# Side-chain replacements in a nanobody against a streptococcal acetyltransferase

The surface covered by this nanobody centred on a β-strand bearing histidine, tryptophan, valine and tyrosine, bordered by a helix and adjoining loops. It belonged to the [ribosomal protein bS18]-alanine N-acetyltransferase of Streptococcus.

Target sequence: MSPLTSQEVYSFLSQVYPSGSPWTEAMIARDLEREDTHFWTVYQGAVLAALCVVQDLAGEQEILQLGVLPAYRGQGLARDLLLSLPGGEPYFLEVRESNQAARRLYESIGFVELGRRPNYYQNPKEDAVLMKGDLHGREDHSGL

Starting nanobody: EVQLVESGGGLVQAGGSLRLSCVASGIIFSSTPLAWYRQPPGNERDWVATISKTKTYYADSVKGRFTVSRDNAKNTLYLQMNSLEPEDTATYYCWDTGNNIWGQGTLVTVSS

Here is the predicted structure of the unmutated complex.
């Protein structure tokens, strides 16, 4: 079994972000070695099609990256990847207030808004929406 | 093509133990987390346990009783199930999340 490489992740992030990867290859290599950082993937054949990077901070899991290669978008891969994450511990993330597509995705799988961080993002300045999700829980209130 | 084959299921009395194995065969292009799910009769599949790197994750209902492990050299995932309860009766599946591949399942029946 071949492990995920920093080059593969760097190439992936460079394709996902229009301005190039937000992380250097050296930063990725370091994170791949951390015991508290986990890289969750979806492959389509030999192609890394989706990636979610999660860091476990004292039993709280932070989603640091979630992306889908442009050619594979619109197929539900991000949703499938999020639903594949282990349960038992809550997940947290920040998302730009204006990012309606990501917010709808998170809400559709049970993430709820916890609050907002004023002017958290730059270029342009924008509030972040802080969200929390409990996966594989038995106390769901789907009620619809 | 990658295949997952579960084994080790059977009939066991409450309080007993079983060890399930899941052997991967074929080509796996990435190192991905491996998971156990179970499907109780007449119900949807429920997540049981996941192993990523050396960290393990457990559903509350099995924590303290079940242990997930793997042998990466043999591409084998294990589930050690202790202190089994009738509510643990289900078909158990292993799952390779990165390739979205499921095994065929192994039935565990826990009698009271």
């Amino acid at each position: 079994m071949s492990p995920l490489t920093s080059q593969e992740v760097y190439s992936f992030l460079s394709q996902v972000y229009p301005s190039g990867s937000p992380w250097t290859e050296a930063m990725i290599a370091r994170d791949l070695e951390r015991e508290d950082t986990h890289f969750w993937t979806v492959y389509q054949g030999a192609v890394l099609a989706a990636l979610c990077v999660v860091q476990d901070l004292a039993g709280e899991q932070e989603i640091l990256q979630l992306g889908v290669l442009p050619a594979y978008r619109g197929q539900g891969l991000a949703r499938d990847l999020l639903l594949s994450l282990p349960g038992g511990e809550p997940y947290f993330l920040e998302v730009r207030e204006s990012n309606q597509a990501a917010r709808r995705l998170y809400e559709s799988i049970g993430f709820v808004e916890l609050g907002r961080r004023p002017n958290y993002y730059q270029n342009p300045k924008e509030d972040a929406v802080l969200m929390k999700g409990d996966l594989h829980g038995r106390e769901d209130h789907s009620g619809l | 093509e990658v295949q997952l084959v579960e084994s080790g299921g059977g009939l066991v009395q409450a309080g007993g133990s079983l060890r399930l194995s899941c052997v991967a065969s074929g080509i796996i292009f990435s190192s991905t987390p491996l998971a156990w799910y179970r499907q109780p009769p007449g119900n949807e599949r429920d997540w049981v346990a996941t192993i990523s790197k050396t960290k393990t994750y457990y559903a509350d209902s099995v924590k303290g009783r079940f242990t997930v492990s793997r042998d990466n050299a043999k591409n084998t995932l294990y589930l050690q199930m202790n202190s089994l309860e009738p509510e643990d009766t289900a078909t158990y599946y292993c799952w390779d999340t990165g390739n979205n591949i499921w095994g065929q399942g192994t039935l565990v029946t826990v009698s009271s």

Residues are numbered sequentially along each chain, without an antibody numbering scheme. Initially, binder P33, T50, S52 and Y57 surrounded target W40, while binder W47 lay against target P86, G87 and H136. In CDR3, W95 and T97 met target S84.

All structures, and every gain or loss in binding, were computed predictions that no experiment checked. Each variant was made from, and compared with, the best design so far, called the template.

## N99R

The CDR3 replacement N99R strengthened the modelled interaction. Asparagine had only grazed target Y43, whereas arginine rested against it. The longer side chain probably offered the ring more surface, outweighing the loss of a hydrogen bond between binder Y57 and target H38. This variant became the template.

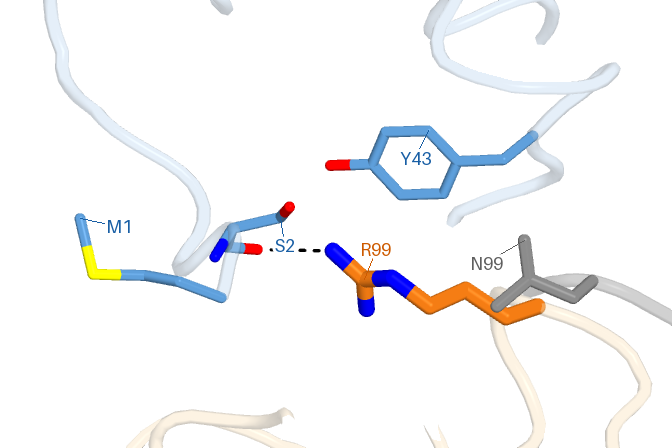
N99R near target M1, S2 and Y43, with the old side chain gray, the new one orange and target residues blue. The close-ups each come from a single predicted structure, whose polar contacts are dashed; the text follows the consensus of the predictions, so the two can differ.

## S31I

With S31I in CDR1, the modelled interaction became much weaker. Serine had made marginal contact with target P3, and the variant could not be placed reliably. A bulkier side chain may fit this edge poorly. S31 was retained.

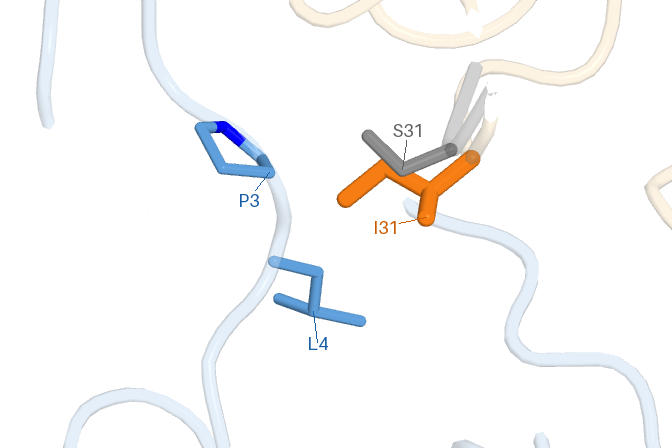
S31I laid onto the template's pose, beside target P3 and L4.

## K55H/Y58N

Combining K55H and Y58N in CDR2 greatly weakened the modelled interaction, and neither was kept. K55 had formed salt bridges with target D56 and E89, while Y58 brushed target G88. No dependable pose emerged. Losing the positive charge may have mattered, but the two effects could not be separated.

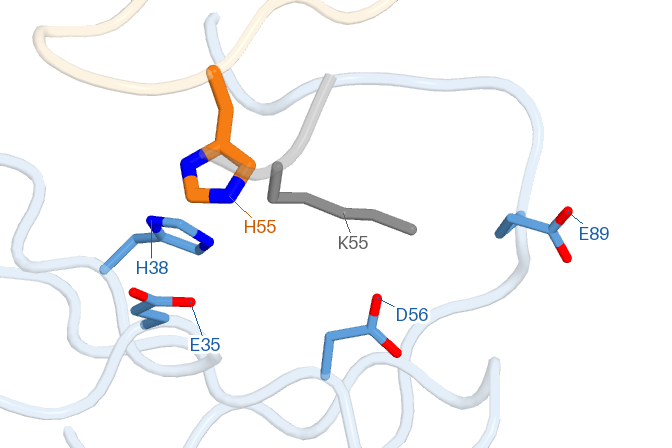
K55H with target E35, H38, D56 and E89.

## T50L

T50L, also in CDR2, left the modelled interaction far weaker. Threonine had nestled against target W40 and P86, where the larger leucine may have lacked room, although the variant gave no trustworthy structure to confirm this. The template stood.

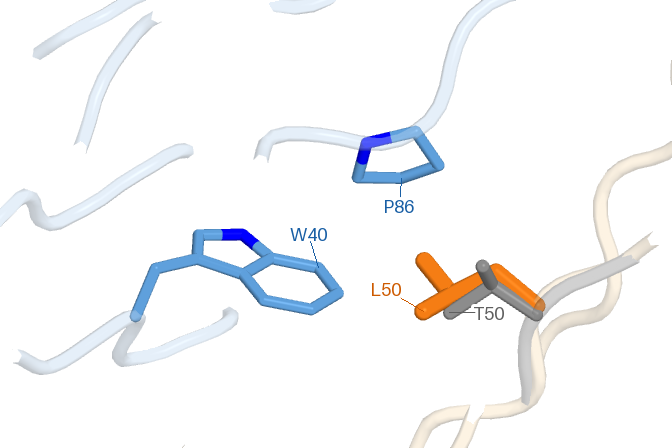
T50L overlaid on the template's pose, with target W40 and P86.

## S52Q/N100L

The pair S52Q/N100L gave a stronger modelled interaction and was carried forward. In CDR2, serine had hydrogen-bonded to target H38; the longer glutamine instead reached the backbone of target F39 and stayed against W40. In CDR3, N100 had lacked a steady partner, whereas leucine met target V42 and D80, plausibly covering nonpolar surface.

The pose shifted. Binder W95 gained a hydrogen bond to target S84, and binder T97 settled against the same serine. Binder K53 lost its bonds to the backbone of target R34 and T37 and its contact with H38. Neither replacement could be credited alone.

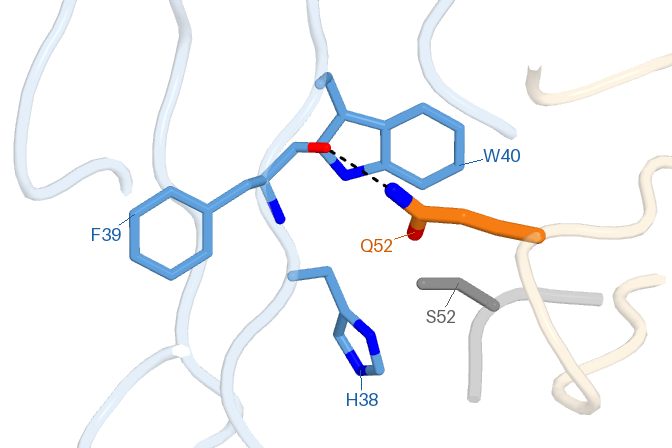
S52Q beside target H38, F39 and W40.

## T50K/R99F

The modelled interaction weakened sharply with T50K/R99F, which was set aside. T50 had touched target W40, and R99 by now only skimmed target M1 and Y43. The variant's placement was uncertain. Burying a long, charged lysine could have been costly, though phenylalanine may also have contributed.

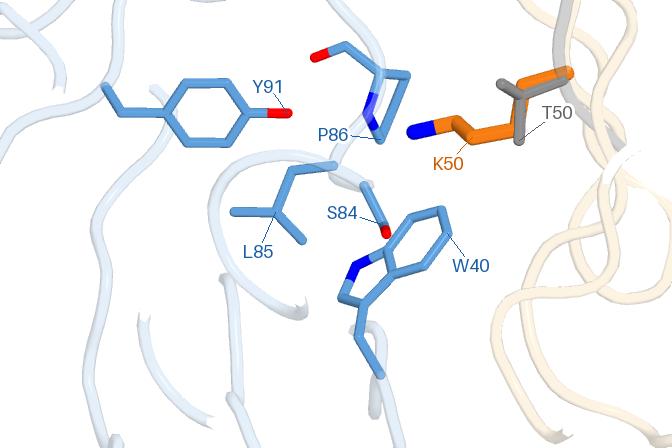
T50K on the template's pose, among target W40, S84, L85, P86 and Y91.

## P33T/L100S

P33T/L100S produced a much weaker modelled interaction and was discarded. The CDR1 proline had lain against target W40, and the leucine against target V42 and D80. No reliable complex was obtained, but both replacements put small polar groups where nonpolar ones had been, which may have loosened the packing.

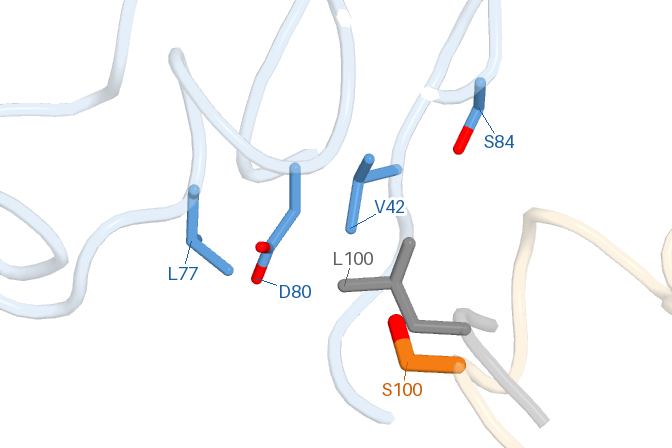
L100S superimposed on the template's pose, near target V42, L77, D80 and S84.

## G98I

After G98I in CDR3, the modelled interaction was weaker, so glycine stayed. Isoleucine preserved the main-chain hydrogen bond with target Y43 and added packing there. Binder Y37 gained a bond to the backbone of target L83, while binder K55 left target H38. These contacts did not readily explain the decline; a branched, nonpolar group may suit the site poorly.

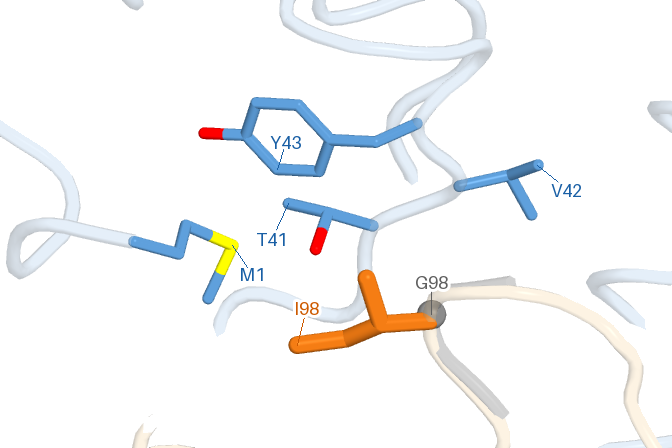
G98I with target M1, T41, V42 and Y43.

## I28D/Y57D

Introducing two aspartates, I28D/Y57D, weakened the modelled interaction. In CDR1, position 28 nearly lost contact with target M1. In CDR2, position 57 kept target P86 but lost W40. Short, charged side chains probably covered these nonpolar groups less well, and a new bond from binder Y37 to the backbone of target L83 did not compensate. The template was unchanged.

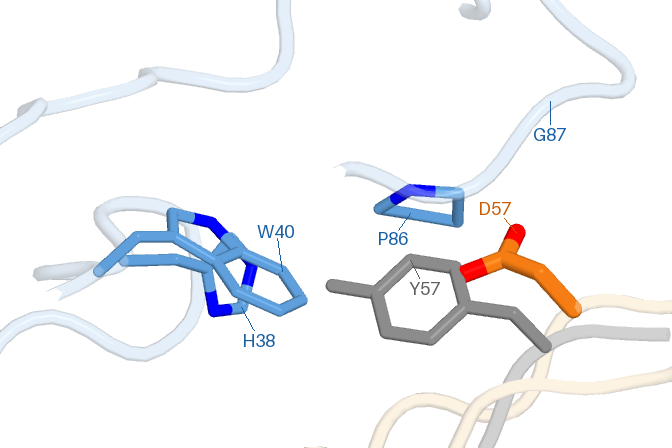
Y57D near target H38, W40, P86 and G87.

## T50V/K55H

For T50V/K55H, the modelled interaction was far weaker, and the pair was dropped. Valine kept threonine's contact with target W40 and added P86, while histidine, like lysine, leaned on target H38. The contacts offered no clear cause, though the missing hydroxyl or charge might have mattered.

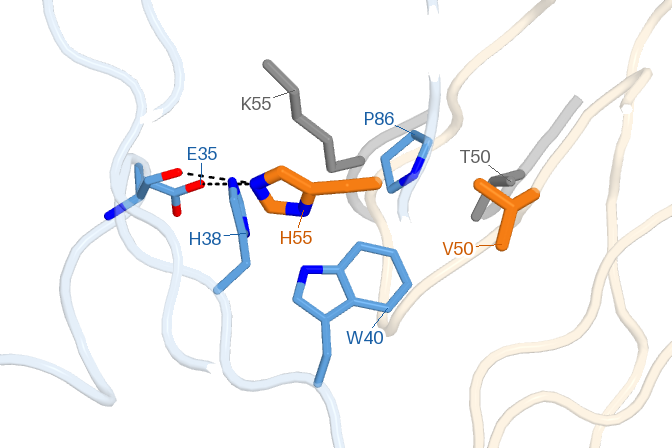
T50V/K55H with target E35, H38, W40 and P86.

## K55Q/T97L

K55Q/T97L weakened the modelled interaction greatly and was not adopted. Position 55 still touched target H38, and position 97 in CDR3 still touched target S84. With the partners unchanged, loss of charge or an awkward leucine shape remained only conjectures.

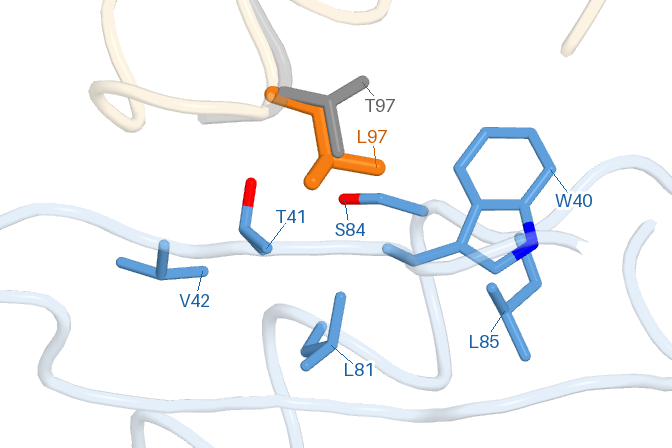
T97L among target W40, T41, V42, L81, S84 and L85.

## Q52S/L100R

Q52S/L100R made the modelled interaction much weaker. Serine bonded to target H38 again instead of the F39 backbone, and arginine exchanged leucine's packing for a salt bridge with target D80. As the pose moved, binder K53 regained hydrogen bonds to the backbone of target R34 and T37, and binder T54 bonded to target E35. However, binder Y57 left target W40, and binder W95 lost its bond to target S84. The added polar contacts apparently could not repay these losses, and Q52 and L100 remained.

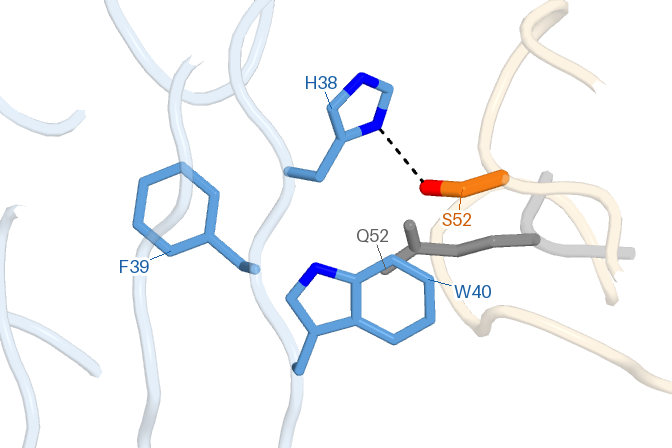
Q52S beside target H38, F39 and W40.

## S31R/L100V

With S31R/L100V, the modelled interaction fell far below the template's, and the variant was rejected. S31 had lightly touched target M1 and P3, while L100 had covered target V42 and D80. Arginine may have been too large or valine too short, but no credible pose was available to decide.

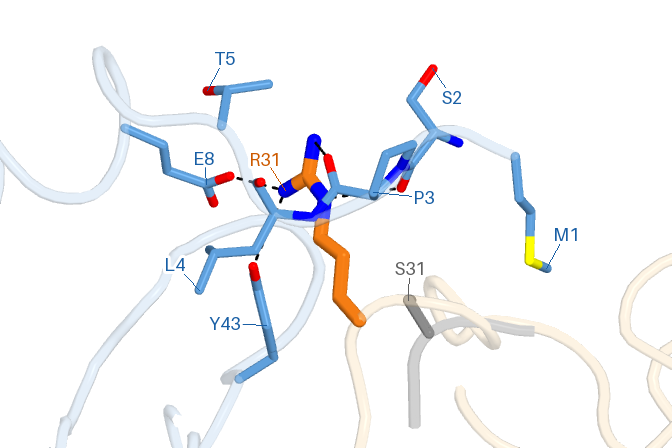
S31R laid onto the template's pose, with target M1, S2, P3, L4, T5, E8 and Y43.

## P33F

The single replacement P33F caused a large weakening of the modelled interaction. Phenylalanine retained contact with target W40 and added F39, so lost contacts were not the explanation. Proline's compactness, or its restraint of CDR1, may have been important. P33 was kept.

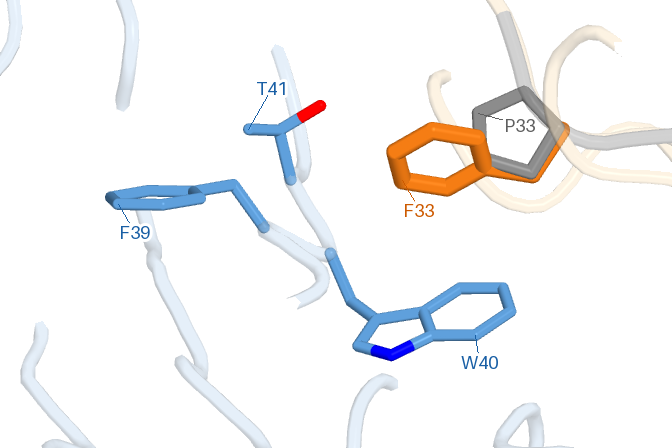
P33F beside target F39, W40 and T41.

## G98N

G98N strengthened the modelled interaction and entered the template. Asparagine preserved glycine's main-chain bond with target Y43, lay against that residue and added a hydrogen bond to target T41. Because isoleucine had also touched Y43 without benefit, the new polar bond was the likelier source of the gain.

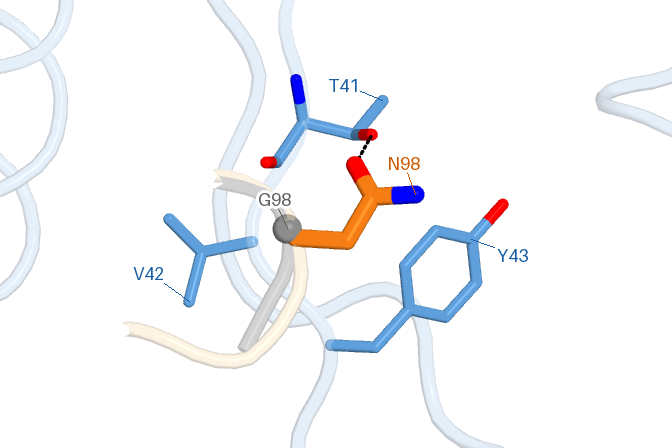
G98N with target T41, V42 and Y43.

## Y57W/T97I

Together, Y57W and T97I made the modelled interaction stronger, and both were kept. The broader tryptophan ring added target H38 to tyrosine's partners, W40 and P86. Isoleucine maintained contact with target S84 and also reached W40. Fuller enclosure of target W40 may have outweighed a lost salt bridge between binder K55 and target D56, although neither replacement was tested alone.

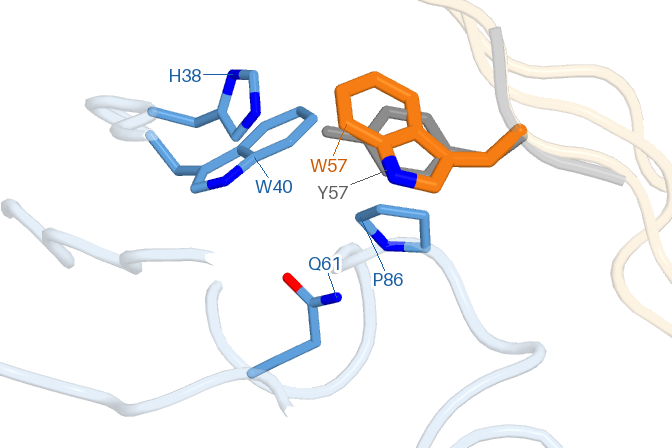
Y57W near target H38, W40, Q61 and P86.

## S52Q/Y57W/T97I/G98N/N99R/N100L

The best design overall carried these six replacements. Its modelled interaction was far stronger than that of the starting nanobody, and its interface was predicted with confidence.

Final sequence: EVQLVESGGGLVQAGGSLRLSCVASGIIFSSTPLAWYRQPPGNERDWVATIQKTKTWYADSVKGRFTVSRDNAKNTLYLQMNSLEPEDTATYYCWDINRLIWGQGTLVTVSS

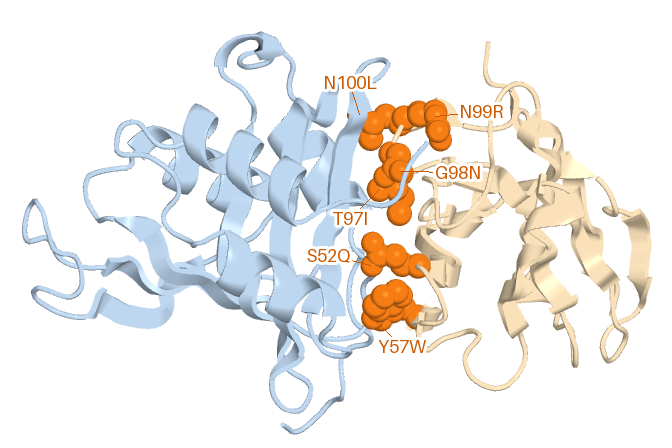
The whole final complex, with the target pale blue, the binder pale orange and side chains that differ from the start as orange spheres.

## What the predictions favored

The predictions favored a close-fitting collar around target W40: compact P33 and T50, a broad aromatic at binder position 57 and a branched hydrophobe at 97. Amides at binder positions 52 and 98 supplied hydrogen bonds along the target strand, and leucine at 100 covered target V42 and D80. Binder Y37, W47 and W95, never varied, held the neighbouring helix and loops. Arginine was favored at 99, although its contact later faded.

The models argued against enlarging binder positions 31, 33 or 50, or placing isoleucine at 98. Replacing K55 or L100 and putting acids at 28 and 57 also fared poorly, though only paired replacements tested these. Extra contacts alone did not ensure stronger predicted binding, which seemed to require side chains matched to their sites in both size and polarity.